The target is RatA, the ribosome-associated toxin of the RatAB toxin-antitoxin module from Nocardiopsis aegyptia; the sequence used here may be just one domain of it.

Target sequence: MPTVTTSHTSGASPEEVWEALLDSESYAGYMDEVREIKVISWEGDRRVSRWSVLLKGSELEWEEEESIDTARKRIDFHQTEGDLAYFTGYWQVTAVPEGTNAQLHVEFDIGIPMMSDMLNPVAARALEDNSQAILRRLGTRARDASEVGK

Starting binder, an 84-residue miniprotein: MKKEFAKKLAEFLRELLKKADKGDFPGFNIKRLIKRLEFILSAFEDEADGDDDDEYYDQYSPEVLALLRQIIDFLRAAQRAQAA

Predicted starting complex, target first:
Amino acid sequence: MPTVTTSHTSGASPEEVWEALLDSESYAGYMDEVREIKVISWEGDRRVSRWSVLLKGSELEWEEEESIDTARKRIDFHQTEGDLAYFTGYWQVTAVPEGTNAQLHVEFDIGIPMMSDMLNPVAARALEDNSQAILRRLGTRARDASEVGK
Amino acid sequence: MKKEFAKKLAEFLRELLKKADKGDFPGFNIKRLIKRLEFILSAFEDEADGDDDDEYYDQYSPEVLALLRQIIDFLRAAQRAQAA
């Protein structure tokens, strides 16, 4: 199963990065990579969200179930319905000496019959680029919120 | 790798043509397959336009792109027939 792992370190605090991460409906306002996120339900540590993302200019849509662990600053997710055959992973926020590292790990299968083994690397490269951009925008957002005096 | 890739795409198209010979796509998720292939085509085309992030695509041929477009066009036609 192909995987993509990306990370970004920012100067914002772990709490600031975590709050920005949780505020997923705002992503579309500052990330070119995200067309829309809608939180469908949020009950305790379980959240269901619908995502629409631009990957290399193509729109991919899915719904995912999320398990939110605030003490560890981690979100585990998996696609329950969507454009890829398989999509699961986690976000992890970790304190580091320079500030905060945010990591996104994804396992996926594009699910094109007869061609998955040859096409999954193409999809992986696009997902890596997209994930890195999202993490950078998240870090910048968290720092901007801190500097405004939140 | 280019010729093997194009060969597999051509085999995929031939399989789709066999299924469409009678308009026979029941239960097949053509919409999702189109979206997946459109994403792949966009990833290949981004290499042609882009800032050199994707060296993986440097050695594929125009024939691969043309075949991908042909497969997508075929699936769109099949989708229209299924919706009618």

The site on RatA is a hydrophobic surface formed by L55 and L60 on strands, a loop from I110 to M115, and a helix carrying M118, L119, V122 and A123. Around it lie charged residues, including K56, E81, D83, D117 and R125. The binder's first helix rests against target residues I112 to L119, while its second runs from the acidic E81 and D83 across the hydrophobic center to K56. All structures and binding effects described here come from computation, and none has been observed experimentally. Each mutant is compared with the baseline, the best design up to that point.

The first edit is F44L, in the binder's second helix, where the phenylalanine lies against target L119 and V122. The mutant is predicted to bind more tightly and becomes the baseline. Leucine keeps only the V122 contact, so added contact does not explain the gain. A smaller, helix-friendly hydrophobic side chain may simply fit more comfortably here.

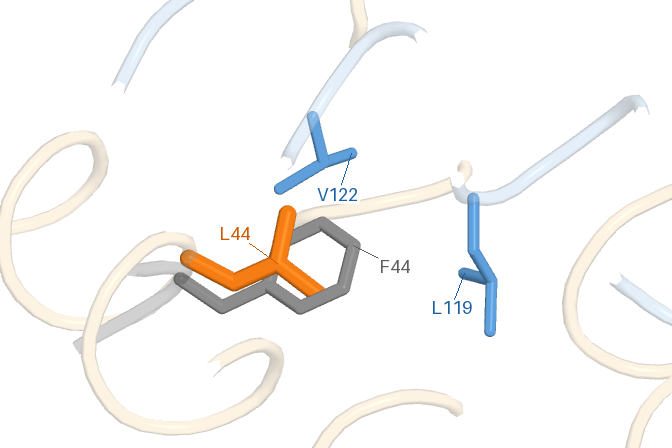
F44L beside target L119 and V122, with the old side chain in gray, the new one in orange and target residues in blue. Here and below, any dashes link polar atoms that lie close in one sampled model; some don't hold up in repeat predictions, and the text doesn't count them.

Next comes R32H+L37F. Binder R32 forms salt bridges with target E81 and D83 and hydrogen-bonds to the G82 backbone, while binder L37 touches target I112. The pair is predicted to be harmless but no help, so the baseline stays. Histidine gives up the salt bridges yet hydrogen-bonds to G82 and D83, and phenylalanine still meets I112. Each replacement seems to cover enough of the old residue's job.

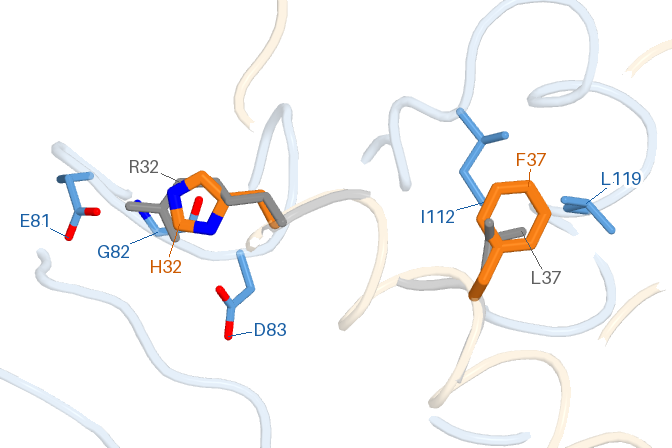
R32H+L37F with target E81, G82, D83, I112 and L119.

R32K+E38Q changes the same arginine along with binder E38, whose backbone hydrogen-bonds to target S58. Predicted binding is essentially unchanged, and neither edit is kept. Lysine retains the E81 salt bridge and the G82 hydrogen bond but lets go of D83, and the glutamine only grazes S58. The interface apparently does not depend on every one of these polar links.

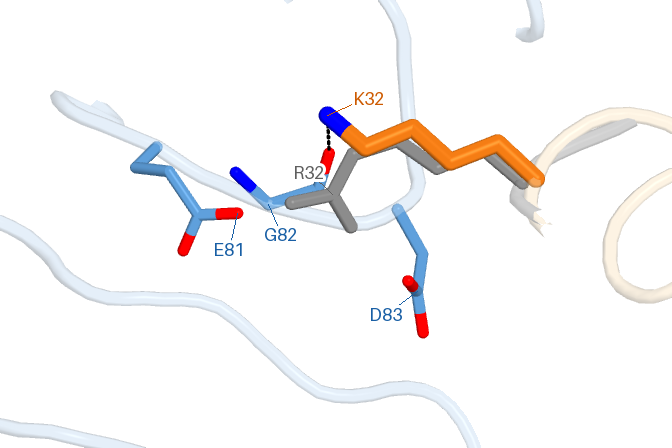
R32K with target E81, G82 and D83.

In the binder's first helix, F12R replaces a ring that sits against target I112, P113 and M115. This edit is predicted to stabilize the complex and joins F44L in the baseline. The arginine forms a salt bridge with target D117, hydrogen-bonds to the M114 backbone and lies along M115 and M118. Its neighbors gain contacts too: binder L9 with target L119, L13 with M115, and K19 with M114, although F5 and K8 lose some. Arginine probably suits this border because its hydrocarbon stem can cover methionines while its charged tip reaches polar partners.

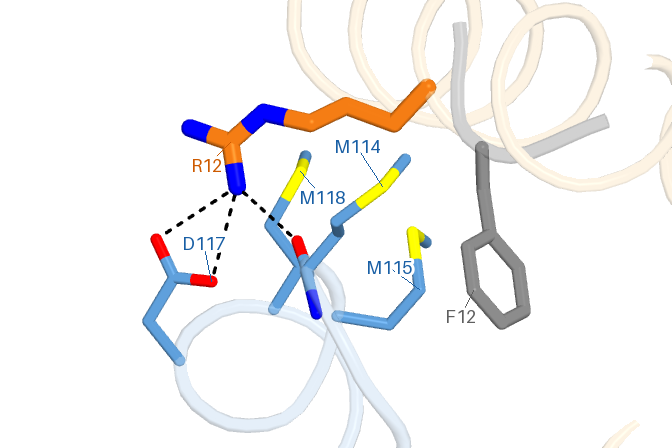
F12R with target M114, M115, D117 and M118, the old binder superimposed on the new pose.

One turn along, L16N alters a leucine that only brushes the target loop from I112 to M115. The mutant is predicted to bind more weakly and is dropped. Asparagine does touch target M115, so lost contact is a poor explanation. A polar amide may be unwelcome beside this greasy loop, and asparagine also supports a helix less well than leucine does.

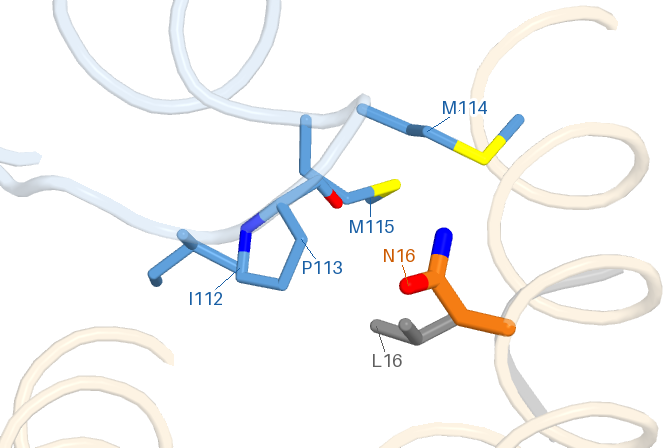
L16N beside target I112, P113, M114 and M115.

R36W changes a well-connected residue of the second helix. Binder R36 hydrogen-bonds to the backbones of target D83, I110 and G111, and rests against D83, A85, I110 and I112. The edit is predicted to impair binding and is not kept. Tryptophan reaches target L55, L60, L84 and A123 and keeps the D83 hydrogen bond, but the bonds to I110 and G111 vanish, as does the salt bridge from binder R32 to target E81. New hydrophobic contact probably cannot repay the cost of leaving those backbone groups without their partner.

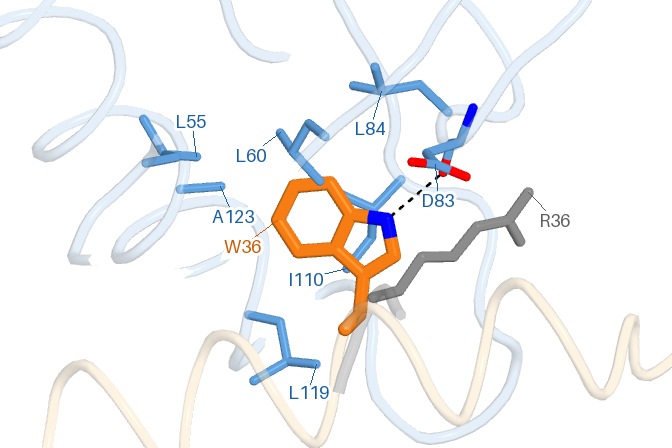
R36W among target L55, L60, D83, L84, I110, L119 and A123.

Back in the first helix, K8I replaces a lysine that leans on target M118. It is predicted to make no real difference, and the baseline holds. Isoleucine touches the same methionine, which suggests that the lysine's stem already supplies what is useful here. Farther away, binder E47 loses its salt bridge with target R125 and sits near the like-charged D129, with no evident net cost.

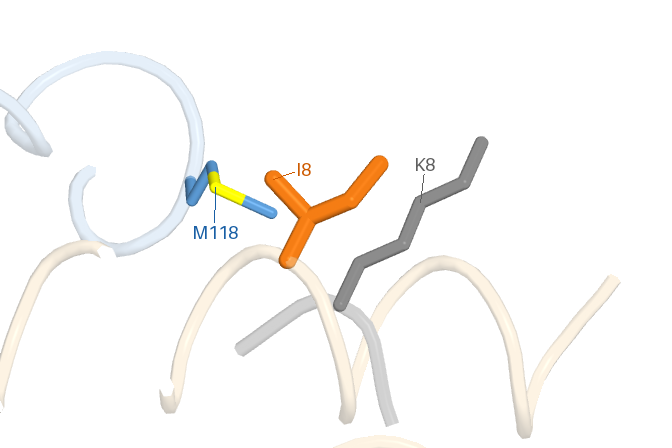
K8I next to target M118.

L13F puts a ring where the binder's leucine contacts target M115. Binding is predicted to stay about level, so leucine remains. The phenylalanine hardly reaches M115, and binder L9 loses target L119 while binder R12 picks up M114. The extra bulk seems to shuffle contacts without improving the fit.

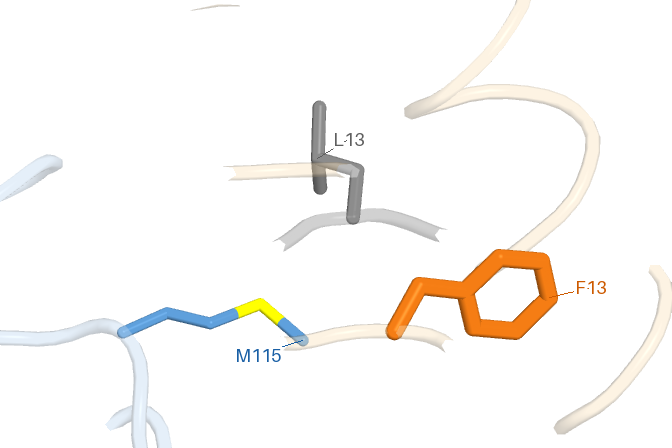
L13F next to target M115.

R36F again swaps out the arginine that bonds to the target backbone at D83, I110 and G111. This mutant is predicted to bind far more weakly and is discarded. The ring contacts target D83, L84, I110 and I112 but makes no hydrogen bonds, and binder R32 again loses target E81. Unlike tryptophan, phenylalanine has no side-chain donor, which may be why the predicted penalty is larger.

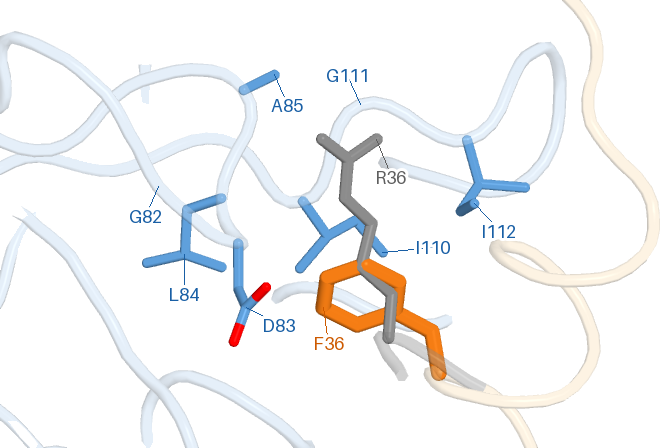
R36F with target G82 to A85 and I110 to I112.

R32H+L33Q edits the arginine paired with target E81 and D83, together with a leucine lying on target I112 and P113. The combination is predicted to leave binding much as it was and is not adopted. Histidine again hydrogen-bonds to G82 and D83. Glutamine gives up I112, stays on P113 and adds a hydrogen bond to the target G111 backbone, plausibly an even exchange of hydrophobic for polar contact.

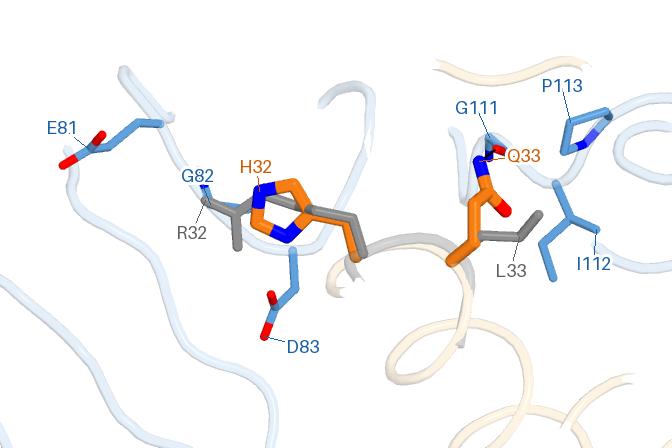
R32H+L33Q with target E81, G82, D83, G111, I112 and P113.

R36M+L44R changes both the backbone-binding arginine and the leucine resting on target V122. Together they are predicted to destabilize the complex severely, and both are left behind. Methionine touches target L60, D83, L84, I110 and I112 without hydrogen-bonding, while the new arginine at binder position 44 finds no lasting partner. Losing either the backbone bonds or the V122 contact could be costly, and this mutant cannot apportion the blame.

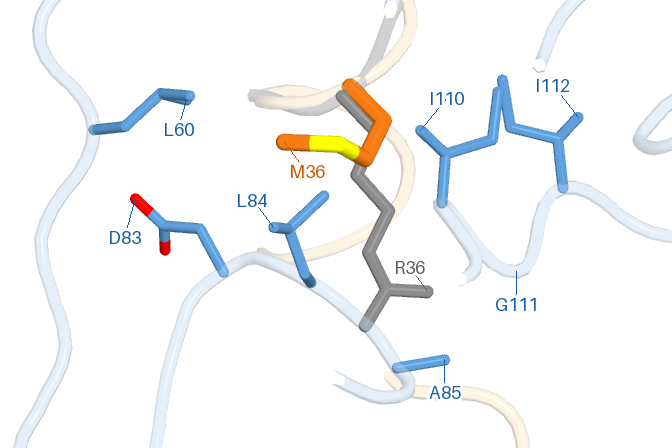
R36M with target L60, D83, L84, A85, I110, G111 and I112.

In R36K+D51S, the same arginine, bonded to target D83, I110 and G111, changes alongside an aspartate that has no stable contact with RatA. The result is predicted to be harmless, though without gain, so the baseline is retained. Lysine preserves the hydrogen bonds to all of those backbone groups, and the serine stays clear of the target. Set against the hydrophobic replacements, this suggests that position 36 needs a long, positively charged hydrogen-bond donor.

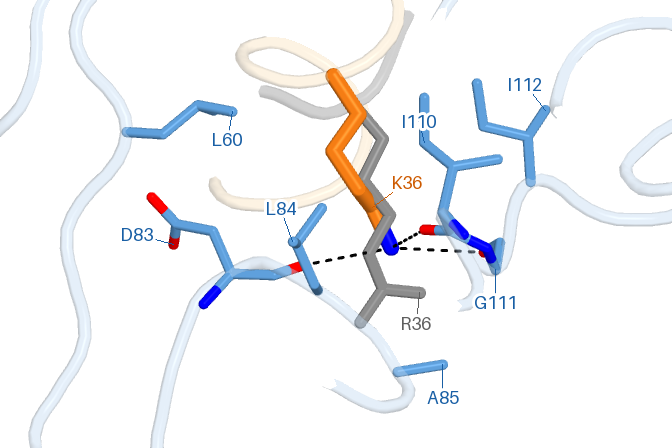
R36K with target L60, D83, L84, A85, I110, G111 and I112.

L44P replaces the binder leucine that covers target V122. The edit is predicted to be harmful and is set aside. Proline still touches V122, and binder D54 even gains a salt bridge with target R125, though binder S42 slips off target K56. The likelier cause lies within the binder: proline lacks a backbone amide hydrogen and tends to distort a helix.

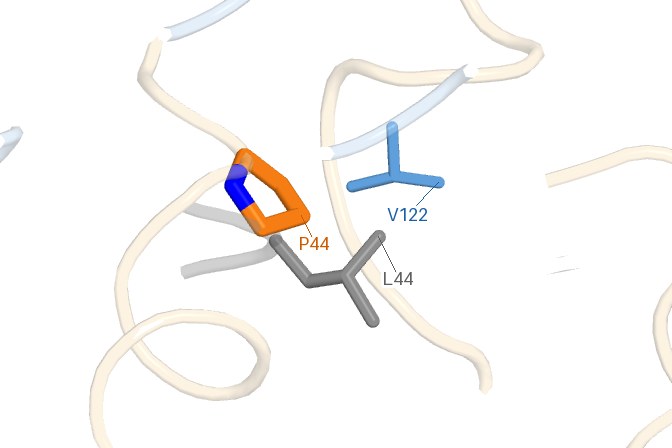
L44P next to target V122.

R32Q+R36M removes both of the binder arginines near target D83, one making salt bridges to E81 and D83, the other bonding to the backbone at D83, I110 and G111. Weaker binding is predicted, and the baseline stands. Glutamine hydrogen-bonds to the target G82 and L84 backbones but forms no salt bridge. Methionine again offers only nonpolar contact, and binder F39 loses target L60 and I110. The result fits a need for hydrogen bonding at position 36, although neither edit is tested alone.

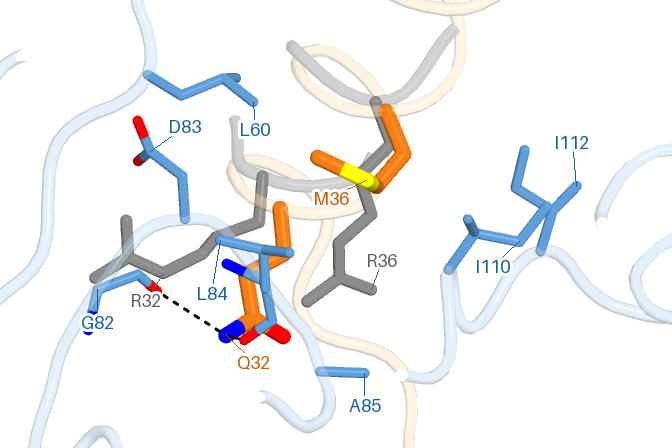
R32Q+R36M with target L60, G82 to A85, I110 and I112.

L37F+I40M changes binder residues over the hydrophobic center, where L37 meets target I112 and I40 meets target I110, L119 and V122. The pair is predicted to improve binding, and both edits enter the baseline. Phenylalanine stays on I112, while methionine keeps the isoleucine's partners and extends to target A123. A longer, flexible side chain may fill this surface more completely. The earlier mutant containing L37F brought no predicted gain, which hints at I40M, but the two edits may also work together.

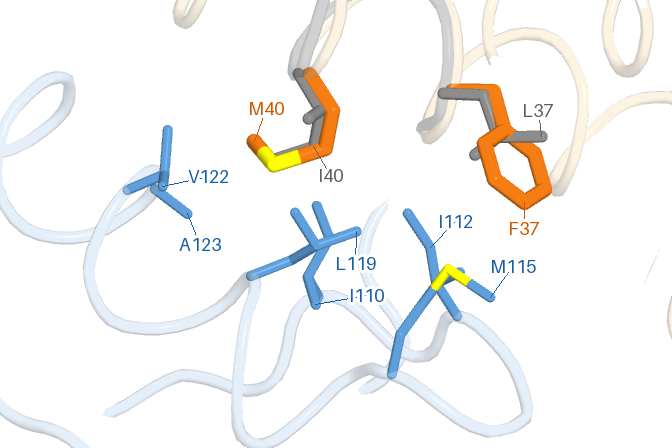
L37F+I40M with target I110, I112, M115, L119, V122 and A123.

R32H is then tried alone, replacing the arginine's salt bridges to target E81 and D83. Predicted binding barely moves, so arginine stays. Histidine hydrogen-bonds to both acids and to the G82 backbone, while binder K35 loses its salt bridge with D83. As with the earlier histidine and lysine mutants, a polar donor seems sufficient at this position.

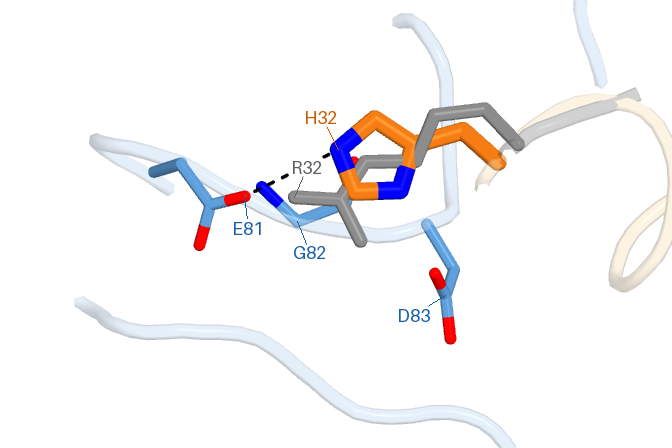
R32H with target E81, G82 and D83.

The best design overall carries F12R+L37F+I40M+F44L. It is predicted to bind far more tightly than the starting binder, and its interface is modelled with confidence.

Final sequence: MKKEFAKKLAERLRELLKKADKGDFPGFNIKRLIKRFEFMLSALEDEADGDDDDEYYDQYSPEVLALLRQIIDFLRAAQRAQAA

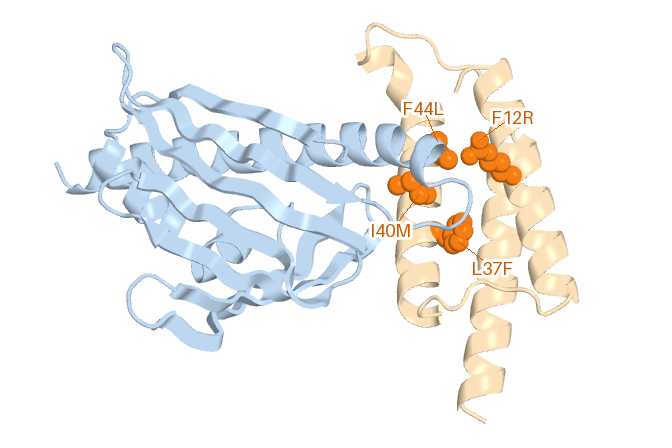
The whole final complex, with the target in pale blue, the binder in pale orange and the side chains that differ from the start as orange spheres.

For RatA, the predictions favor a well-fitted hydrophobic center with polar anchors around it. In the center, binder F37, F39, M40 and L44 cover target L55, L60, I110, I112, L119, V122 and A123, though F39 is never varied. Position 44 does better with leucine than with phenylalanine, and methionine at 40 is favored together with phenylalanine at 37. The most demanding anchor is binder position 36, where arginine or lysine can hydrogen-bond to the target backbone at D83, I110 and G111. Along the target's methionines, the predictions favor arginine at binder position 12, reaching D117, and leucine over asparagine at 16. Binder position 32 accepts arginine, lysine or histidine facing the acidic patch, and positions 8, 13 and 33 tolerate the changes tried. The things to avoid are hydrophobic replacements at 36, however many surfaces they touch, a small polar residue at 16, and proline, or possibly a charged residue, at 44.